Side-chain substitutions in a minibinder for small nuclear ribonucleoprotein E

The target was small nuclear ribonucleoprotein E from leotiomyceta.

Target sequence: MSGRAGGGGARKTLLAPIHFIFKLLQQRTTVSIWLYEQLAFRIEGKIRGFDEFMNLVIDDAVEVKMATKTDEEKRRPLGQILLKGDNVSLIQAVQ

Starting binder: NPSKYYRNLFYMRLRDKKTGKLLKDDVAVDLSEGDEDKTLEDIDEAIEILEKMLKLLEEQEEEYKEQIKVVKQLLKKAKEIKKKKEQ

The predicted pose of the binder on its target:
Amino acid sequence: MSGRAGGGGARKTLLAPIHFIFKLLQQRTTVSIWLYEQLAFRIEGKIRGFDEFMNLVIDDAVEVKMATKTDEEKRRPLGQILLKGDNVSLIQAVQ
Amino acid sequence: NPSKYYRNLFYMRLRDKKTGKLLKDDVAVDLSEGDEDKTLEDIDEAIEILEKMLKLLEEQEEEYKEQIKVVKQLLKKAKEIKKKKEQ
């Protein structure tokens, strides 16, 4: 037990993951989604839907192939996609 | 522009590369400035979690080089917010 259970105000810095995703959905925030075992590209888009397993429906999804020393960033539109929660490594708000 | 991908809001889930198993429960962090409801205790808890996450990432440093950069930037930001609130 952390010893903080009864003394603090609302937790504002650490969020439940579902609450974090819902916040992004409500704000229609563009996010960058990083995938396990795929360092060459990320997915950008807006979260349209989610479930308790963190499966995500992404609108206006774009495959962003990351720049390297020799190649510049390349973007490929994907439309609406489903990302399985098991593949999601990191989600970061872009705006 | 790279700075637009980083707005002090992130979620991370870690897996052990060798086993595929989750190393830690999911973490979501909001370090937006100007939120007067954040307490020093809330920020301290976030720093503790981020430091533990960094240690886990560093055990597999080659796989998580970019995630390590993100967590280090978040730790720096959290510590700056802490200093401002202590003044």

All structures and changes in binding described here were predicted by computation, and none was confirmed by measurement.

Step 1. The binder bearing arginine 13 to glutamine, leucine 22 to isoleucine, glutamate 41 to glycine and aspartate 42 to phenylalanine was predicted to bind far worse than the starting design, which remained the running best. No reliable complex emerged. Binder Arg13 had hydrogen-bonded to the target backbone at Gly85, and Asp42 to target Lys12 and Thr13. Glutamine is shorter than arginine and a phenyl ring cannot replace a carboxylate's hydrogen bonds, so both attachments may have suffered.

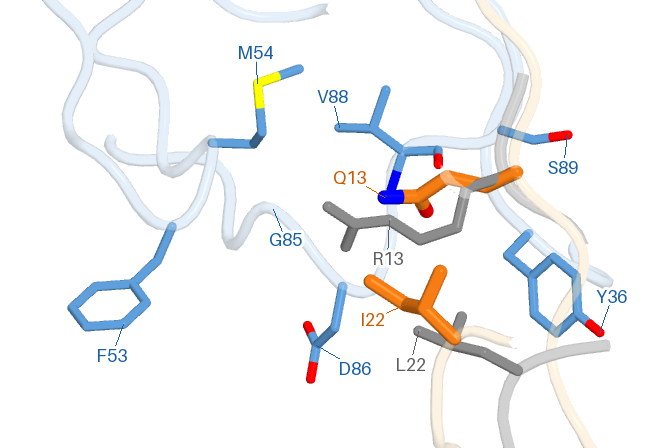
Arginine 13 to glutamine and leucine 22 to isoleucine, with old side chains gray, new ones orange, and target residues, including Tyr36, Gly85 and Ser89, blue. Each close-up shows one of several predicted models, with close polar atoms joined by dashes; the text goes by what most predictions agree on, which may be fewer bonds.

Step 2. The substitution set of tyrosine 6 to lysine, leucine 14 to tryptophan, aspartate 37 to tryptophan and lysine 38 to aspartate greatly underperformed the running best in the prediction. These binder loop residues had met target Gln92, Tyr36, Lys12 and Thr13. The variant could not be placed with confidence, so crowding by the tryptophans was only a possible cause.

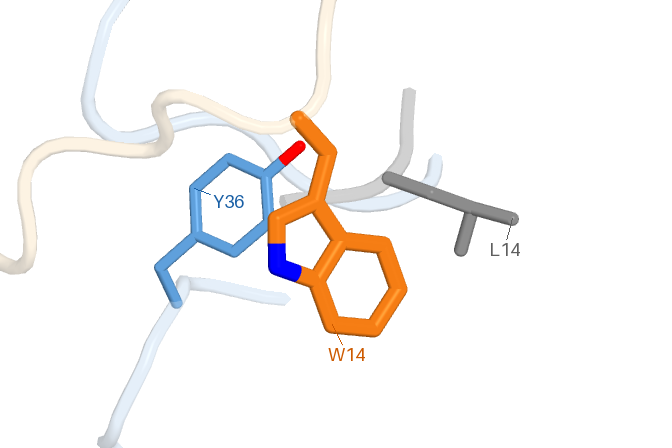
Leucine 14 to tryptophan beside target Tyr36, with the variant laid onto the earlier pose.

Step 3. Aspartate 26 to tryptophan, alanine 28 to isoleucine and aspartate 30 to leucine were evaluated together, giving a much looser predicted binder with no dependable placement. In the binder's second strand, Ala28 and Asp30 had paired with the backbone of target Leu15 and Thr13. Leucine could not keep Asp30's salt bridge to target Lys23, and isoleucine may have fitted poorly where alanine met target Leu15 and Phe20.

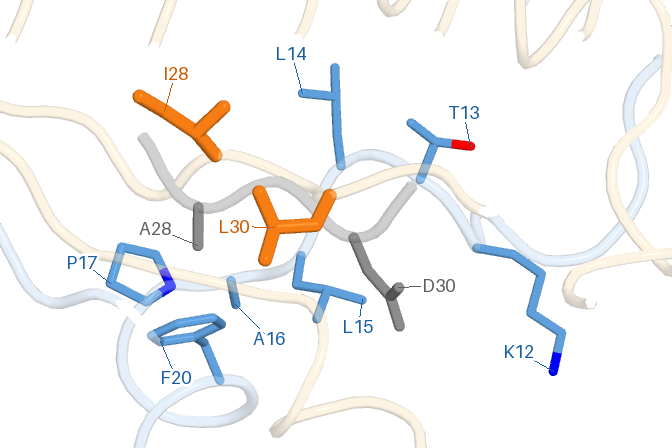
Alanine 28 to isoleucine and aspartate 30 to leucine, laid onto the earlier pose near target Thr13, Leu15 and Phe20.

Step 4. When valine 27 to isoleucine, alanine 28 to glutamine, lysine 38 to arginine and glutamate 66 to valine were introduced, computed binding was far worse, and the docking was uncertain. A larger side chain at binder position 28 was again a suspect, although the set also altered residues lying against target Lys12, Thr13 and Trp34.

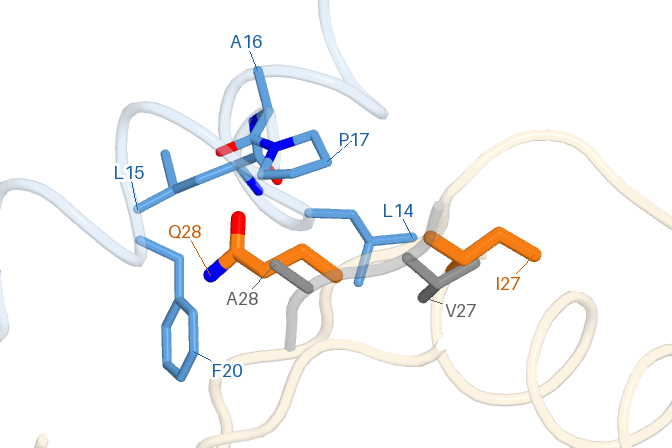
Alanine 28 to glutamine and valine 27 to isoleucine near target Leu14, Leu15 and Phe20.

Step 5. The binder bearing leucine 9 to phenylalanine, glutamate 41 to arginine and aspartate 42 to asparagine was predicted to hold the target far less well than the running best. Leu9, in the binder's first strand, had rested on target Phe20 and Ala93. A rigid ring there, or the loss of negative charge near target Lys12, might have been responsible, but there was no trustworthy structure to decide the matter.

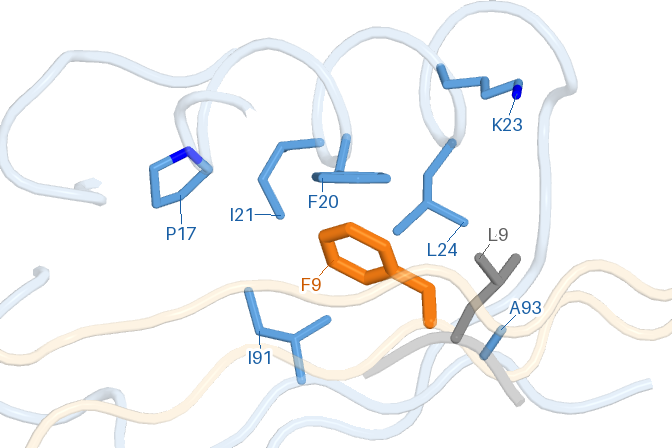
Leucine 9 to phenylalanine among target Phe20, Leu24 and Ala93.

Step 6. The set of tyrosine 11 to leucine, isoleucine 43 to tyrosine and glutamate 66 to aspartate roughly matched the running best in predicted binding and was not kept. Binder Leu11 preserved the contacts with target Pro17, Phe20, Met54 and Ile91 and added Ile21, suggesting that this nonpolar pocket did not strictly require a ring. Binder Tyr43 settled against target Thr13, and Asp66 stayed on target Trp34.

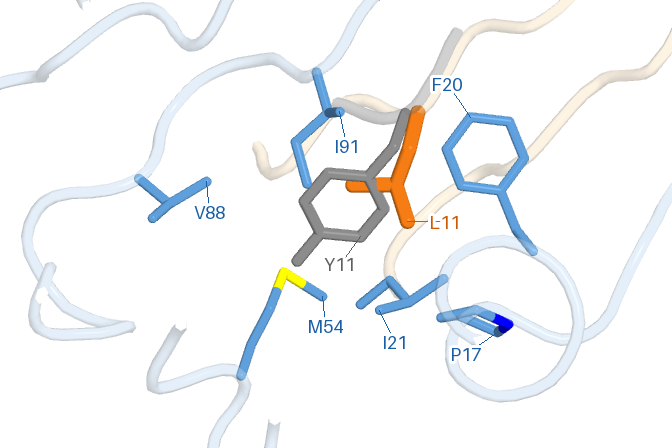
Tyrosine 11 to leucine among target Pro17, Phe20, Ile21, Met54 and Ile91.

Step 7. Leucine 9 to glutamine and tyrosine 11 to phenylalanine were evaluated next, giving a far tighter predicted binder that became the running best. Binder Gln9 kept leucine's contacts, reached target Leu24 and hydrogen-bonded to target Gln27. Phe11 occupied the same pocket as tyrosine, plausibly avoiding the cost of burying a hydroxyl among nonpolar groups. Binder Ile49 also met target Leu14. The share owed to each substitution could not be separated.

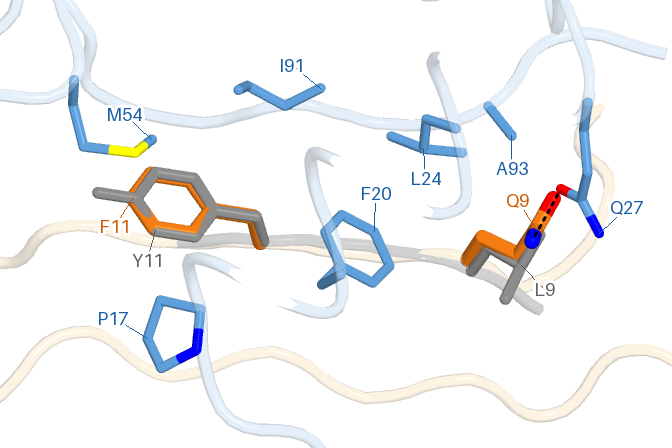
Tyrosine 11 to phenylalanine and leucine 9 to glutamine with target Phe20, Leu24, Gln27 and Met54.

Step 8. With glutamine 9 to leucine, phenylalanine 11 to leucine and glutamate 66 to aspartate, the binder was expected to bind worse. Binder position 9 lost target Leu24 and Gln27, while Leu11 gained target Ile21 but held Ile91 only through the backbone. Asp66 still lay on target Trp34, so the strand substitutions seemed the likelier cause.

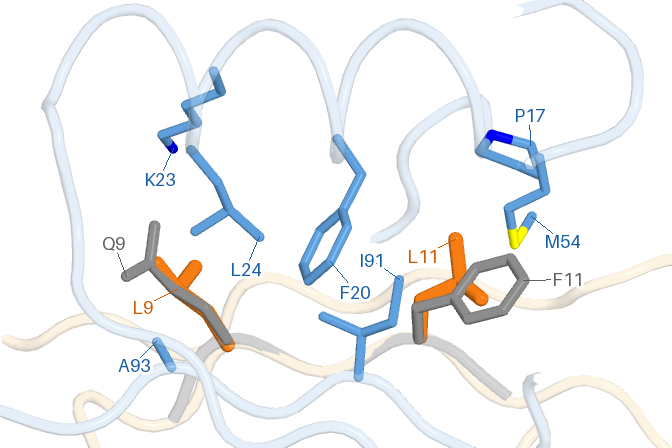
Phenylalanine 11 to leucine and glutamine 9 to leucine near target Phe20, Leu24 and Ile91.

Step 9. The binder bearing arginine 7 to isoleucine, phenylalanine 10 to leucine and glutamine 67 to histidine was predicted to bind better and became the running best. In the binder's second helix, His67 kept target Trp34, added Leu90 and hydrogen-bonded to Ser89, as suits a ring that is both flat and polar. Binder Ile7 let go of the target's C-terminal end, but Lys4 paired with target Gln95 and Tyr5 engaged target Ser32 and Glu44. These gains apparently outweighed Leu10's weaker packing and the loss of Gln9's hydrogen bonds.

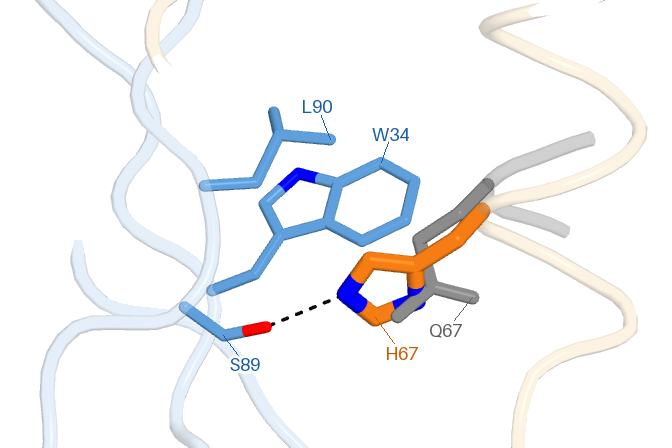
Glutamine 67 to histidine beside target Trp34, Ser89 and Leu90.

Step 10. The set of phenylalanine 11 to methionine, arginine 13 to asparagine and alanine 28 to serine fell far below the running best in computed binding. Binder Met11 exchanged target Met54 for Ile21, Asn13 bonded to the backbone of target Val88 instead of Gly85, and Ser28 traded packing on target Leu15 for a hydrogen bond. Binder Arg15 also lost its salt bridge to target Asp86. Strand pairing survived at all three substituted positions, which suggested that side-chain fit mattered beyond backbone register.

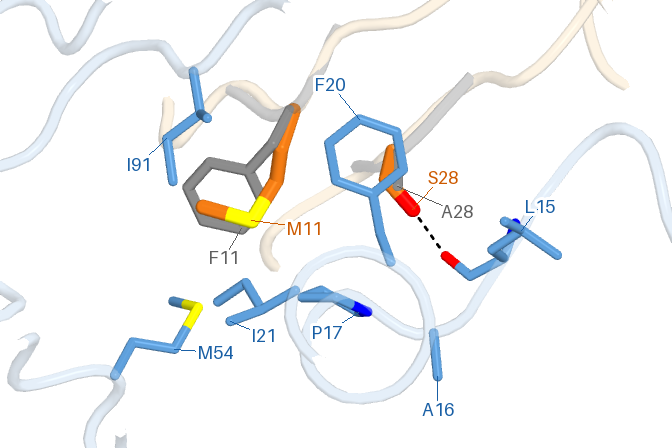
Phenylalanine 11 to methionine and alanine 28 to serine near target Leu15, Phe20 and Met54.

Step 11. Tyrosine 6 to serine, lysine 38 to isoleucine, isoleucine 49 to alanine and glutamate 66 to aspartate were evaluated together, and the tighter predicted binder that resulted became the running best. Binder Ser6 added a backbone hydrogen bond to target Gln92, and Ala49 still reached target Leu14. Ile38 lay against target Arg11, where removing a positive charge may have helped. Asp66 formed a salt bridge with target Arg42, although the same substitution had shown no such bridge in steps 6 and 8.

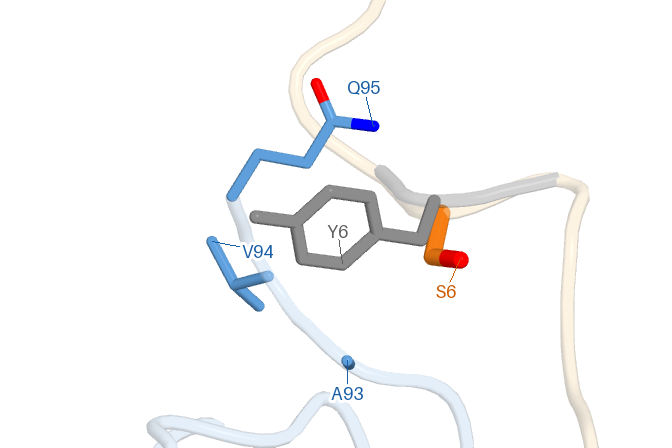
Tyrosine 6 to serine alongside target Ala93, Val94 and Gln95.

Step 12. When serine 3 to leucine, tyrosine 5 to leucine, valine 29 to leucine and glutamate 45 to isoleucine were introduced, modelled binding was worse. Binder Leu5 retained target Val94 but lost tyrosine's contacts with Ser32 and Gln92 and its hydrogen bond to Glu44. Binder Leu29 and Ile45 both closed on target Leu14, yet this extra nonpolar contact apparently did not compensate.

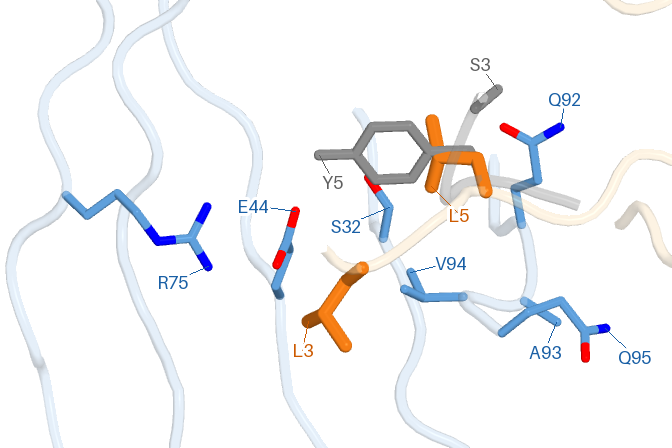
Tyrosine 5 to leucine and serine 3 to leucine near target Ser32, Glu44 and Val94.

Step 13. The binder bearing aspartate 26 to proline and glutamate 33 to glycine was predicted to bind far worse than the running best. Pro26 touched target Pro17 as aspartate had. Binder Glu33, however, had formed salt bridges with target Arg11 and Lys23, and glycine made no lasting contact. Losing this charge pairing, perhaps with a loosening of the loop, was the likely explanation.

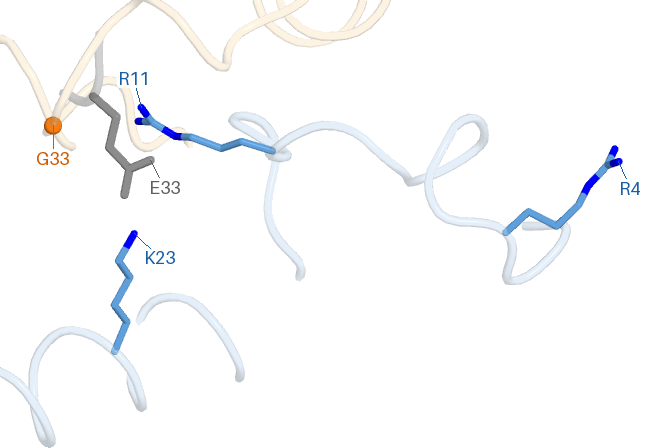
Glutamate 33 to glycine with target Arg4, Arg11 and Lys23.

Step 14. The set of serine 3 to asparagine, methionine 12 to tyrosine, aspartate 16 to tryptophan and glutamate 45 to lysine greatly underperformed the running best in the prediction. Binder Tyr12 still covered target Leu90, and positions 3 and 45 stayed marginal. The binder loop at 15 to 17 lost hydrogen bonds to target Tyr36 and its salt bridge to Asp86, possibly because the bulky Trp16 disturbed it.

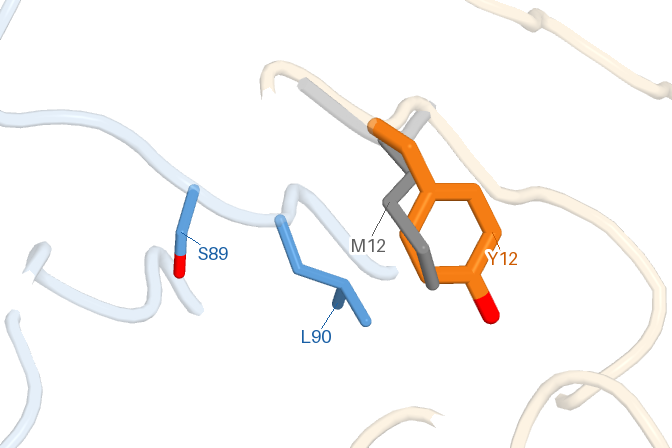
Methionine 12 to tyrosine beside target Ser89 and Leu90.

Step 15. Aspartate 26 to proline, threonine 39 to serine and glutamate 63 to leucine were evaluated together and gave a looser predicted binder. Their own contacts were essentially unchanged and did not explain the result. Elsewhere, binder Arg13 lost its hydrogen bond to target Phe53, and Lys17 left target Tyr36. The decline was milder than in step 13, which shared Pro26, consistent with a role for Glu33.

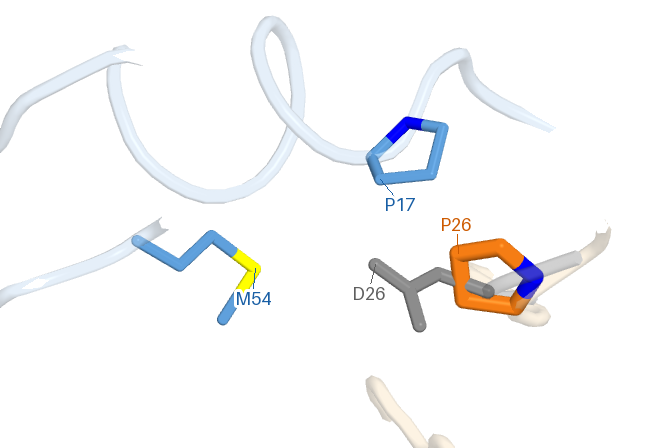
Aspartate 26 to proline near target Pro17 and Met54.

Step 16. With serine 3 to alanine, tyrosine 5 to glutamate, glutamine 9 to isoleucine and glutamate 45 to aspartate, the binder was expected to bind worse. Ile9 kept glutamine's contacts with target Phe20 and Ala93. Binder Glu5 lost all of tyrosine's interactions and only grazed target Gln95, perhaps repelled by target Glu44, and its neighbours Lys4 and Ser6 lost contacts too.

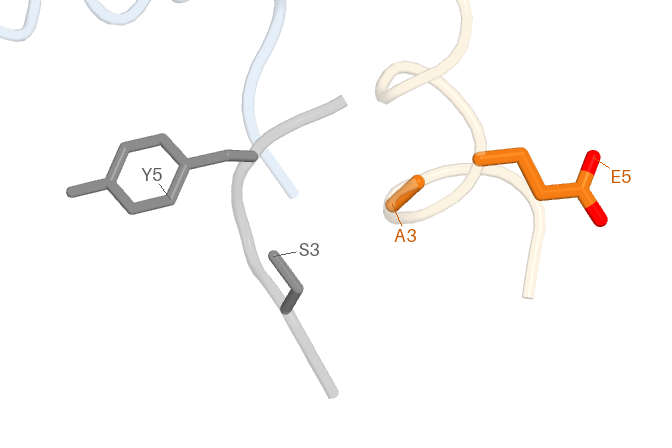
Tyrosine 5 to glutamate and serine 3 to alanine, with the old binder laid onto the new pose and no target residue near enough to draw.

Step 17. The binder bearing lysine 4 to glutamine, tyrosine 5 to arginine and alanine 28 to valine was predicted to hold the target far less well. Arg5 formed a salt bridge with target Glu44 but gave up Ser32 and Gln92, while binder Gln4 lost the backbone pairing with target Gln95. Val28 kept alanine's contacts and added target Pro17, so any strain from its size was not evident in the contacts.

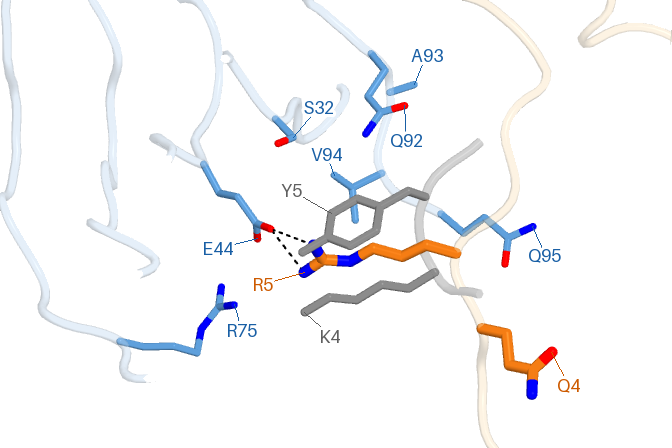
Tyrosine 5 to arginine and lysine 4 to glutamine near target Glu44, Arg75 and Gln95.

Step 18. The set of lysine 4 to isoleucine, arginine 15 to methionine and aspartate 42 to threonine underperformed the running best in computed binding. Binder Ile4 removed a like-charge approach to target Arg75 but lost Val94. Met15 stayed on target Tyr36 without arginine's bonds to target Asp86, and Thr42 no longer leaned on target Lys12. These losses probably exceeded any relief from repulsion.

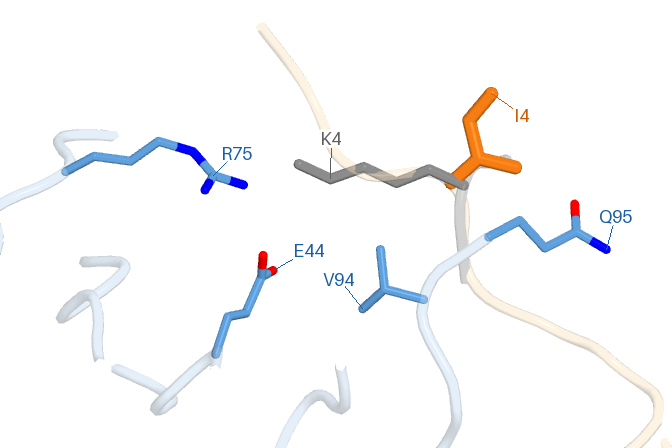
Lysine 4 to isoleucine near target Arg75, Val94 and Gln95.

Step 19. When leucine 10 to methionine, aspartate 30 to serine, isoleucine 38 to methionine and aspartate 66 to asparagine were introduced, predicted binding was far worse. Binder Ser30 and Asn66 kept their packing but lost salt bridges to target Lys23 and Arg42, respectively, and Met38 lost target Arg11. Met10 gained target Leu90, apparently too little to offset the missing charge pairs.

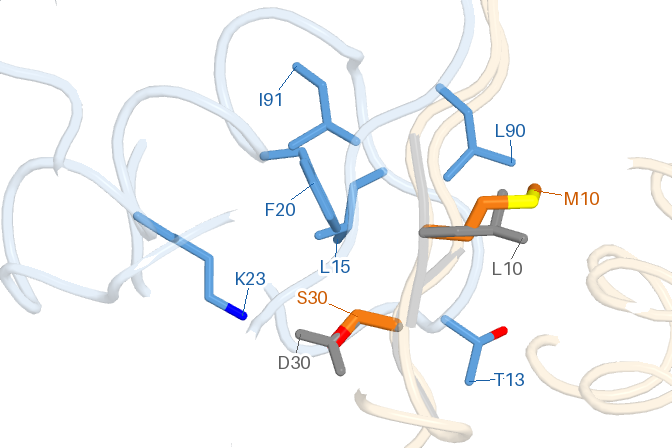
Aspartate 30 to serine and leucine 10 to methionine with target Leu15, Lys23 and Leu90.

The best design overall came from step 11 and carried the substitutions of steps 7, 9 and 11. It was predicted to bind far better than the starting design, with a confidently modelled interface.

Final binder: NPSKYSINQLFMRLRDKKTGKLLKDDVAVDLSEGDEDITLEDIDEAIEALEKMLKLLEEQEEEYKDHIKVVKQLLKKAKEIKKKKEQ

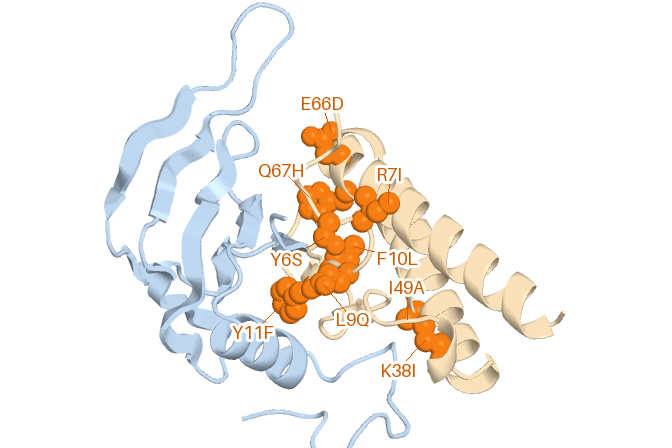
The final complex, with the target pale blue, the binder pale orange and side chains that differ from the start as orange spheres.

The predictions favored a binder that paired its backbone with two stretches of the target, Ser89 to Gln95 and Thr13 to Leu15. On that frame they favored phenylalanine at binder position 11, in the pocket of target Pro17, Phe20, Met54 and Ile91, accompanied by glutamine at 9 and a small alanine at 28. Rings able to both pack and hydrogen-bond suited position 5, as tyrosine toward target Glu44, and position 67, as histidine by target Trp34 and Ser89.

They also favored complementary charges: acidic side chains at binder positions 30, 33 and 66 facing target Lys23, Arg11 and Arg42, and arginines at 13 and 15 reaching the target backbone and Asp86. Designs fared worse when they replaced Ala28 or Tyr5, removed those charges, or put tryptophan in the loop beside target Tyr36. Because substitutions always came in groups, each preference remained an inference, but added nonpolar contact repeatedly failed to make up for lost polar bonds in the predictions.